# Designing a minibinder against a RelE/ParE family toxin

Target, a bacterial type II toxin-antitoxin system RelE/ParE family toxin: MSIVVKLTDRAHYDLQEIESYSLQRWGRKTANRYLEDIQTVLSLLQEKPDLLRHDPNISTPFKFYRVREHFLICTELEGVLVILTIKHGQLDLPSRILELEPTLLQEADLLHQRLEAAEKKRNRHPPQEISICRTGTCA

Starting binder, 65 residues: SEELIREYLRFYRAAKRGRIDYEDEEDREAFEELLERMKKSGAFSPADYLRMILRLHRAVKEAKQ

The site is mostly helical. Binder helix 3 lies against target L15, L35 and I38 and their polar neighbours, including D9, H12, Q16, E19 and Q39. Binder helix 2 meets the target's basic K6, K121 and R122.

All structures and binding outcomes here come from computation, and none has been checked by experiment. Each variant is built on and compared with the current lead, the best design so far.

## 1. Variant A47Y

Q: Is A47Y expected to raise or lower affinity?

A: It is expected to lower it sharply. In binder helix 3, A47 nestles against target N32, L35 and E36. With tyrosine there, the binder cannot be placed reliably, perhaps because the ring is too large for the space. The starting design remains the current lead.

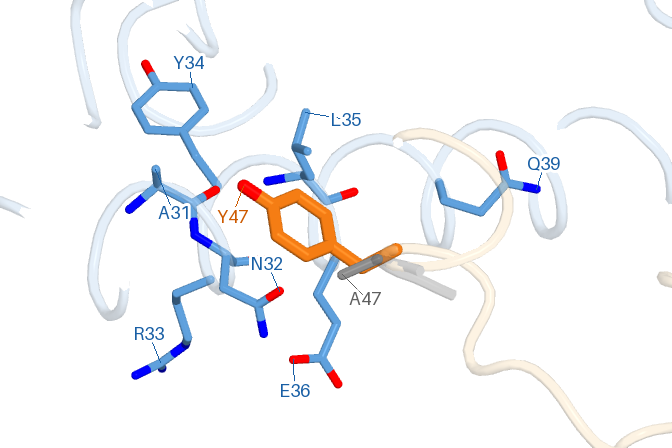
A47Y overlaid on the earlier pose, with the old side chain gray, the new one orange and target residues, including N32, L35 and E36, blue. These views use one predicted model apiece and draw its polar contacts as dashes; the discussion ignores those that don't recur across predictions.

## 2. Variant E32A

Q: Does E32A give the target a stronger partner than the current lead?

A: No, a much weaker one is predicted. E32, in binder helix 2, forms a salt bridge with target K6. Alanine has neither the charge nor the reach of glutamate, and either loss could explain why no dependable pose emerges. E32 stays.

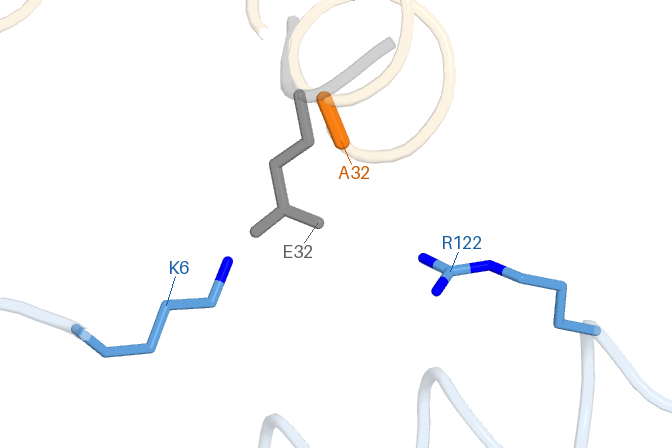
E32A overlaid on the earlier pose, near target K6 and R122.

## 3. Variant L54I

Q: What is the binding outcome of L54I?

A: Predicted binding is greatly improved. In binder helix 3, leucine touches target H12, L15 and Q16, while isoleucine keeps only L15 and Q16. The pose shifts, and binder L50 now also reaches target L15. Isoleucine branches closer to the backbone, which may let the helix settle better on this hydrophobic patch. L54I is carried forward.

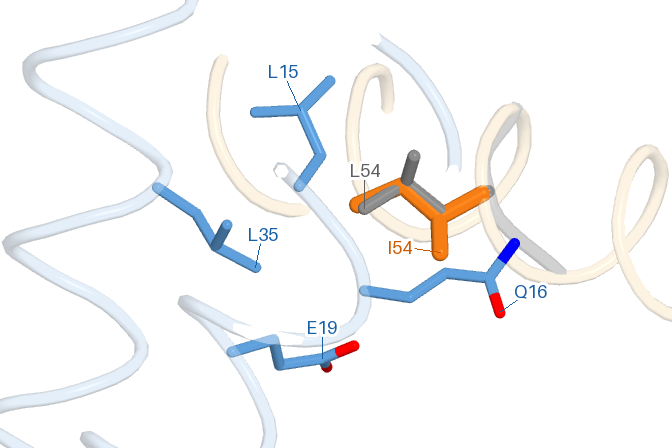
L54I near target L15, Q16, E19 and L35, with the earlier binder overlaid on the variant's pose.

## 4. Variant E25P

Q: Does E25P do anything to binding at all?

A: Yes, it is predicted to strengthen it. In binder helix 2, E25 rests on target A118 and K121, whereas proline rests on A117 and K121. Binder R28 gains contact with target A118, and binder E32 with target K6 and L115. Proline's compact, rigid ring may suit the small alanine surface and steady the start of the helix. E25P joins the current lead.

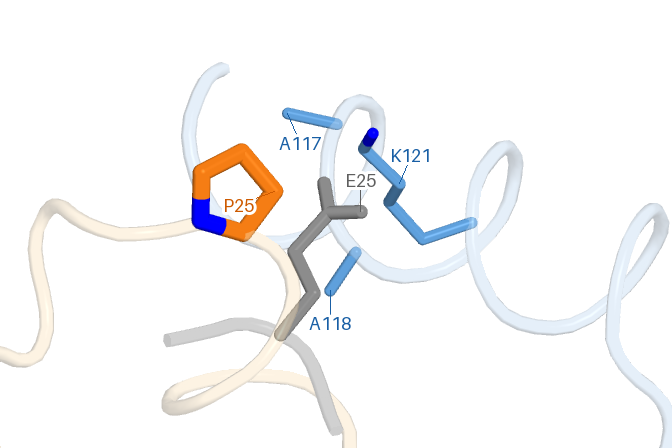
E25P beside target A117, A118 and K121.

## 5. Variant R55E

Q: What is the verdict on R55E: tighter, looser or the same binding?

A: Much looser, by prediction. R55, in binder helix 3, pairs with target E19, and glutamate replaces that salt bridge with two neighbouring negative charges. Binder A47 also loses target L35. A new bridge from binder E33 to target R122 apparently cannot offset the likely repulsion, and R55 stays.

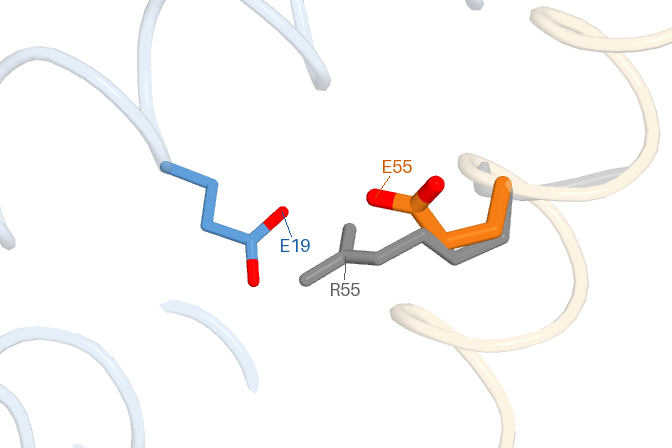
R55E beside target E19.

## 6. Variant E23R+L50Y

Q: How does E23R+L50Y alter the interaction between binder and target?

A: The modelled interaction is greatly diminished. E23, in a binder loop, forms a salt bridge with target R114, while L50 in helix 3 sits among target L15, L35, I38 and Q39. The variant has no trustworthy pose. Charge repulsion at 23 and crowding at 50 are both plausible, but their effects cannot be separated. Neither mutation is kept.

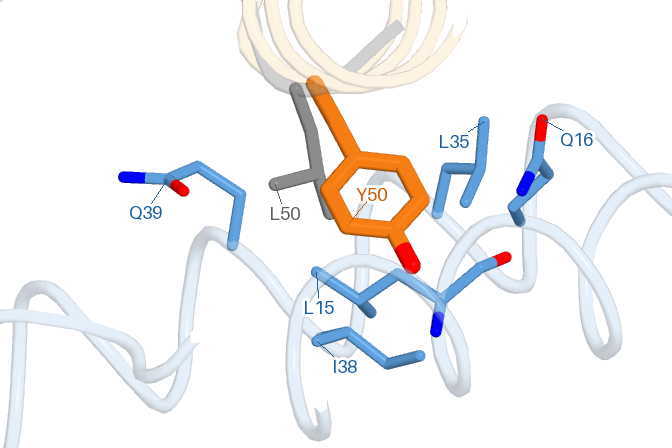
L50Y overlaid on the earlier pose, among target L15, L35, I38 and Q39.

## 7. Variant Y49L

Q: Should Y49L be expected to enhance or reduce affinity?

A: A large reduction is expected. Y49, in binder helix 3, leans on target Q39, but leucine finds no lasting contact. The pose shifts: binder P25 gains target A118, while binder R28, E32 and H57 lose packing against target A118, L115 and D9, respectively. The longer aromatic side chain may help hold the binder's orientation. Y49 stays.

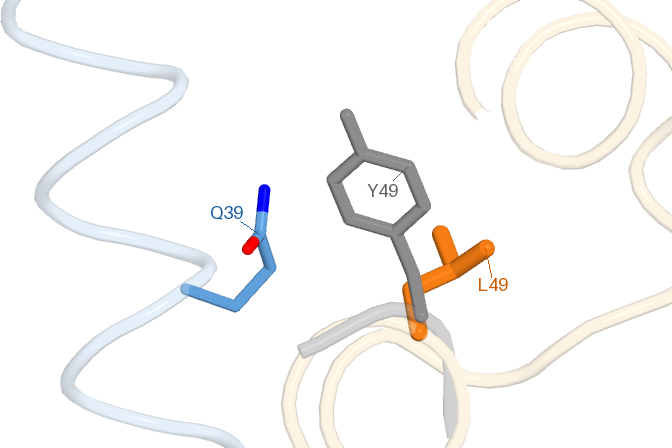
Y49L beside target Q39.

## 8. Variant H57N

Q: Is H57N a stronger partner for the target than the current lead?

A: No, it is predicted to be far weaker. H57, in binder helix 3, hydrogen-bonds to target D9 and lies against D9 and H12. With asparagine, the binder's placement becomes uncertain. An amide can also hydrogen-bond, so histidine's reach or geometry may be what matters. The mutation is dropped.

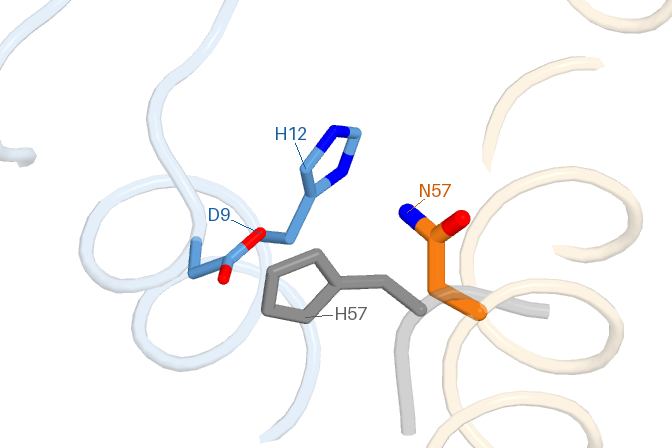
H57N beside target D9 and H12.

## 9. Variant L50F

Q: How would you characterise binding with L50F?

A: Computed binding is severely impaired. Binder L50 fits among target L15, L35, I38 and Q39, and phenylalanine yields no reliable pose. Both side chains are hydrophobic, which suggests that this patch also selects for size and shape. L50 stays.

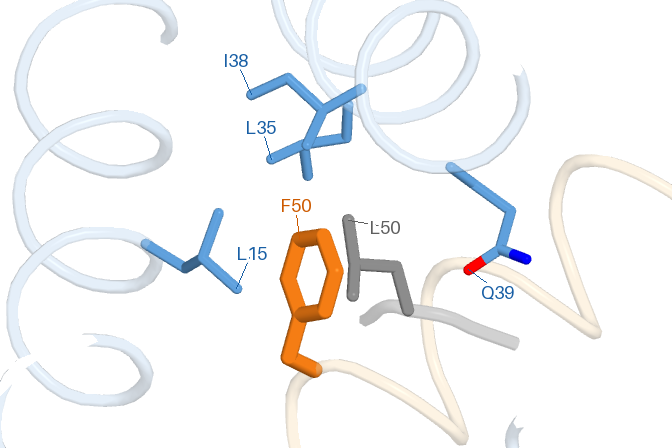
L50F among target L15, L35, I38 and Q39.

## 10. Variant K39T+L50I

Q: Does K39T+L50I have any effect on binding?

A: Yes, it greatly weakens predicted binding. K39, in binder helix 2, hydrogen-bonds to target Q46, and binder L50 occupies the hydrophobic patch. The variant cannot be positioned with confidence. Threonine may be too short for that bond, or isoleucine's branching may fit the patch poorly, but neither can be blamed alone. Both are dropped.

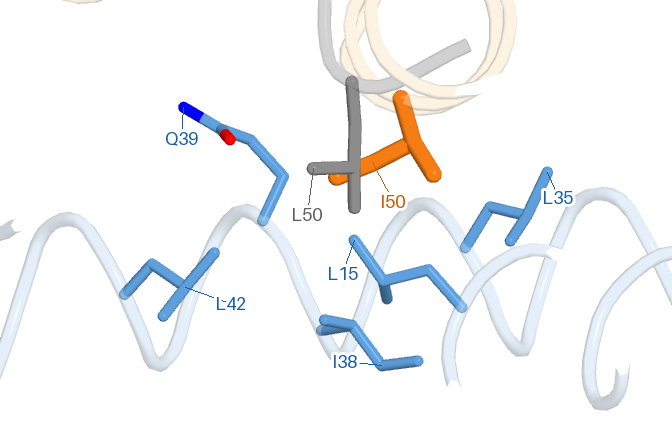
L50I among target L15, L35, I38, Q39 and L42.

## 11. Variant K40E+H57Y

Q: Is binding tighter, looser or the same with K40E+H57Y?

A: Much looser, as modelled. Position 40, in binder helix 2, has no persistent target contact before or after. Tyrosine at 57 still lies against target D9 and H12, but its hydrogen bond now goes to the D9 backbone. Binder P25, R28 and A47 lose target K121, A118 and L35, respectively. The larger ring may unsettle the fit, though the charge reversal could contribute. Neither is kept.

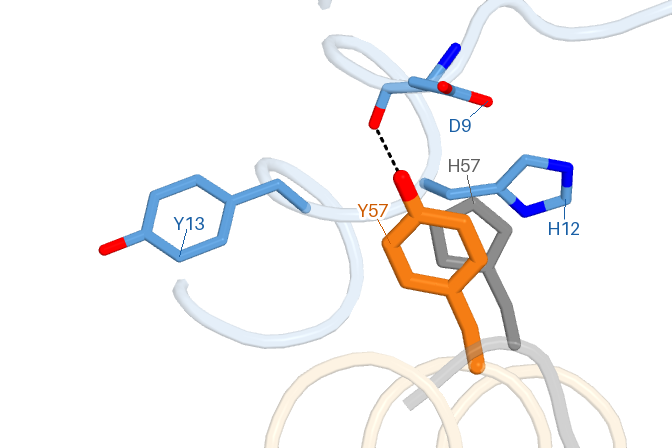
H57Y beside target D9, H12 and Y13.

## 12. Variant R28E+I53R

Q: What does R28E+I53R do to the interaction with the target?

A: The predicted interaction is enhanced. In binder helix 2, R28 puts a positive charge near target R114, and glutamate turns that pairing into a salt bridge. In helix 3, I53 only grazes target H12, whereas arginine lies against it and forms a hydrogen bond. Either mutation, or both, could account for the gain.

Elsewhere, binder Y22 gains target D9, and binder P25 trades target K121 for A118. Binder E32 loses target L115 and its salt bridge to K6, though it still touches K6, so that bridge appears dispensable here. Both mutations enter the current lead.

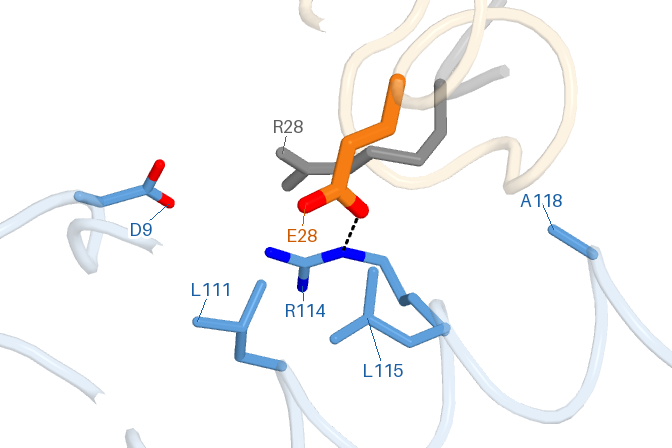
R28E near target L111, R114, L115 and A118.

## 13. Variant Y49L

Q: On this current lead, is Y49L expected to raise or lower affinity?

A: It is expected to lower it. Leucine again gives up the contact with target Q39. Binder E23 gains packing against target R114, but binder Y22 loses target D9, and binder E26 and E28 lose their salt bridges to target K121 and R114. Similar results in two backgrounds suggest that Y49 supports contacts well beyond its own. It stays.

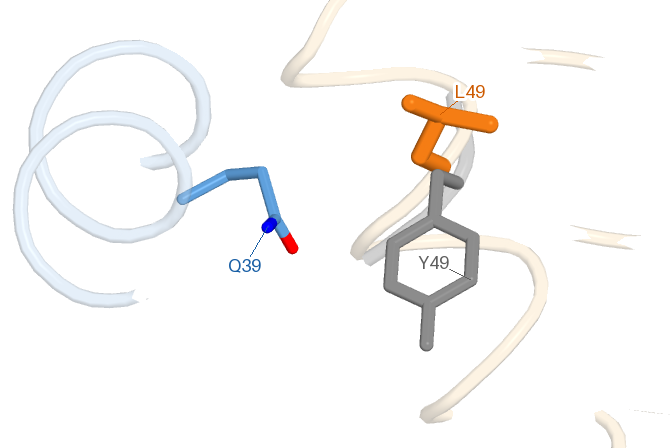
Y49L next to target Q39.

## 14. Variant A47I

Q: Does A47I offer the target a stronger partner than the current lead?

A: No, a weaker one is predicted. Isoleucine keeps alanine's contacts with target N32 and L35 but loses E36. Together with A47Y, this suggests that the start of binder helix 3 approaches the target too closely for a bulky side chain. A47 stays.

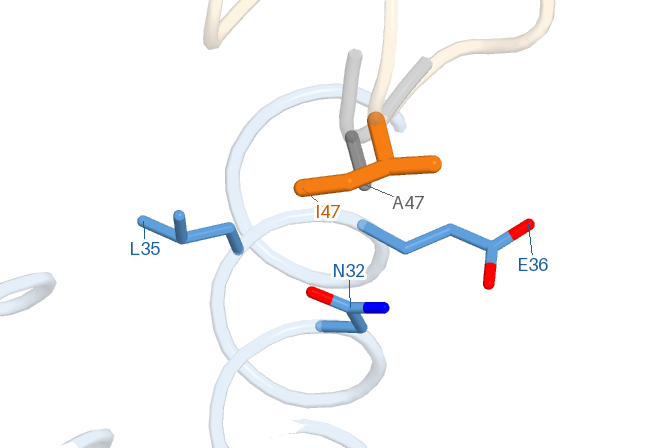
A47I beside target N32, L35 and E36.

## 15. Variant K40R

Q: What binding outcome follows from K40R?

A: Predicted binding is essentially unchanged. Neither lysine nor arginine holds a target contact from this spot in binder helix 2, and the positive charge is preserved. Binder E32 loses its packing against target K6 at no evident cost. The current lead keeps K40.

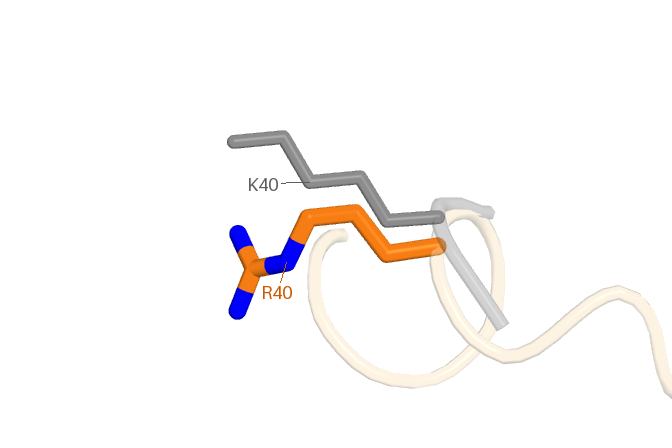
K40R, with no target residue near enough to be drawn.

## 16. Variant E29D+R51L

Q: Does E29D+R51L change binding at all?

A: Yes, it is computed to weaken it greatly. E29, in binder helix 2, forms a salt bridge with target R122. R51, in helix 3, bridges to target E19, hydrogen-bonds to N32 and touches L35. The variant has no dependable pose. Aspartate shortens the reach at 29, and leucine cannot make arginine's polar bonds, so either could be responsible. Neither is kept.

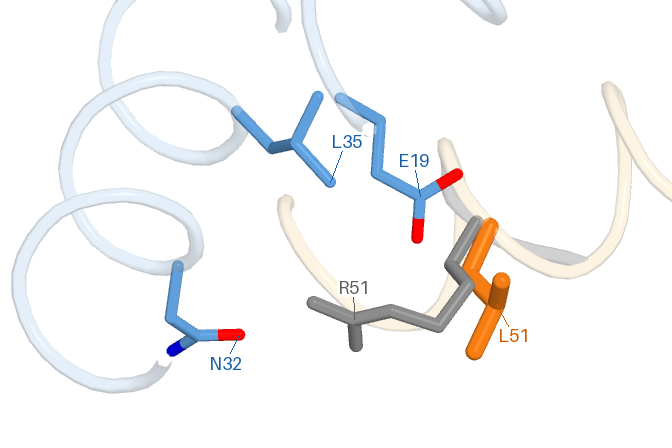
R51L overlaid on the earlier pose, near target E19, N32 and L35.

## The resulting design

The best design overall carries E25P+R28E+I53R+L54I. Its interface is modelled with confidence, and it is predicted to bind far better than the starting binder.

Final sequence: SEELIREYLRFYRAAKRGRIDYEDPEDEEAFEELLERMKKSGAFSPADYLRMRIRLHRAVKEAKQ

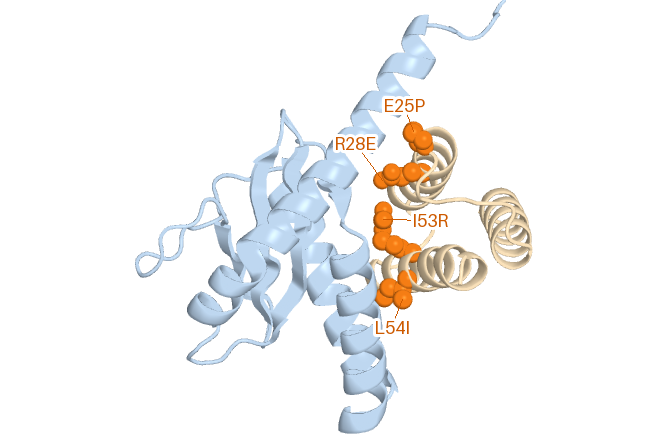
The whole final complex, with the target pale blue, the binder pale orange and the side chains that differ from the start as orange spheres.

## What this target wants from a binder

The predictions favor a closely fitted hydrophobic centre on binder helix 3: leucine at 50 against target L15, L35 and I38, and isoleucine at 54 against target L15 and Q16. Nearby, they prefer a small alanine at 47 and a tyrosine at 49 that reaches target Q39.

Around that centre, they favor complementary polar groups. Binder R51 and R55 pair with target E19, binder H57 and K61 engage target D9, and binder R53 meets target H12. On helix 2, proline suits position 25, and glutamates at 26, 28, 29 and 32 face target K121, R114, R122 and K6, respectively. Binder positions 28, 29, 51 and 53 are changed only in pairs, and 26 and 61 not at all, so their individual importance is less certain.

The predictions argue against bulk at 47, aromatic rings at 50, an acidic residue facing target E19, trimming binder E32 or Y49, and replacing binder H57 with asparagine. Even among hydrophobic side chains of similar size, shape appears to matter.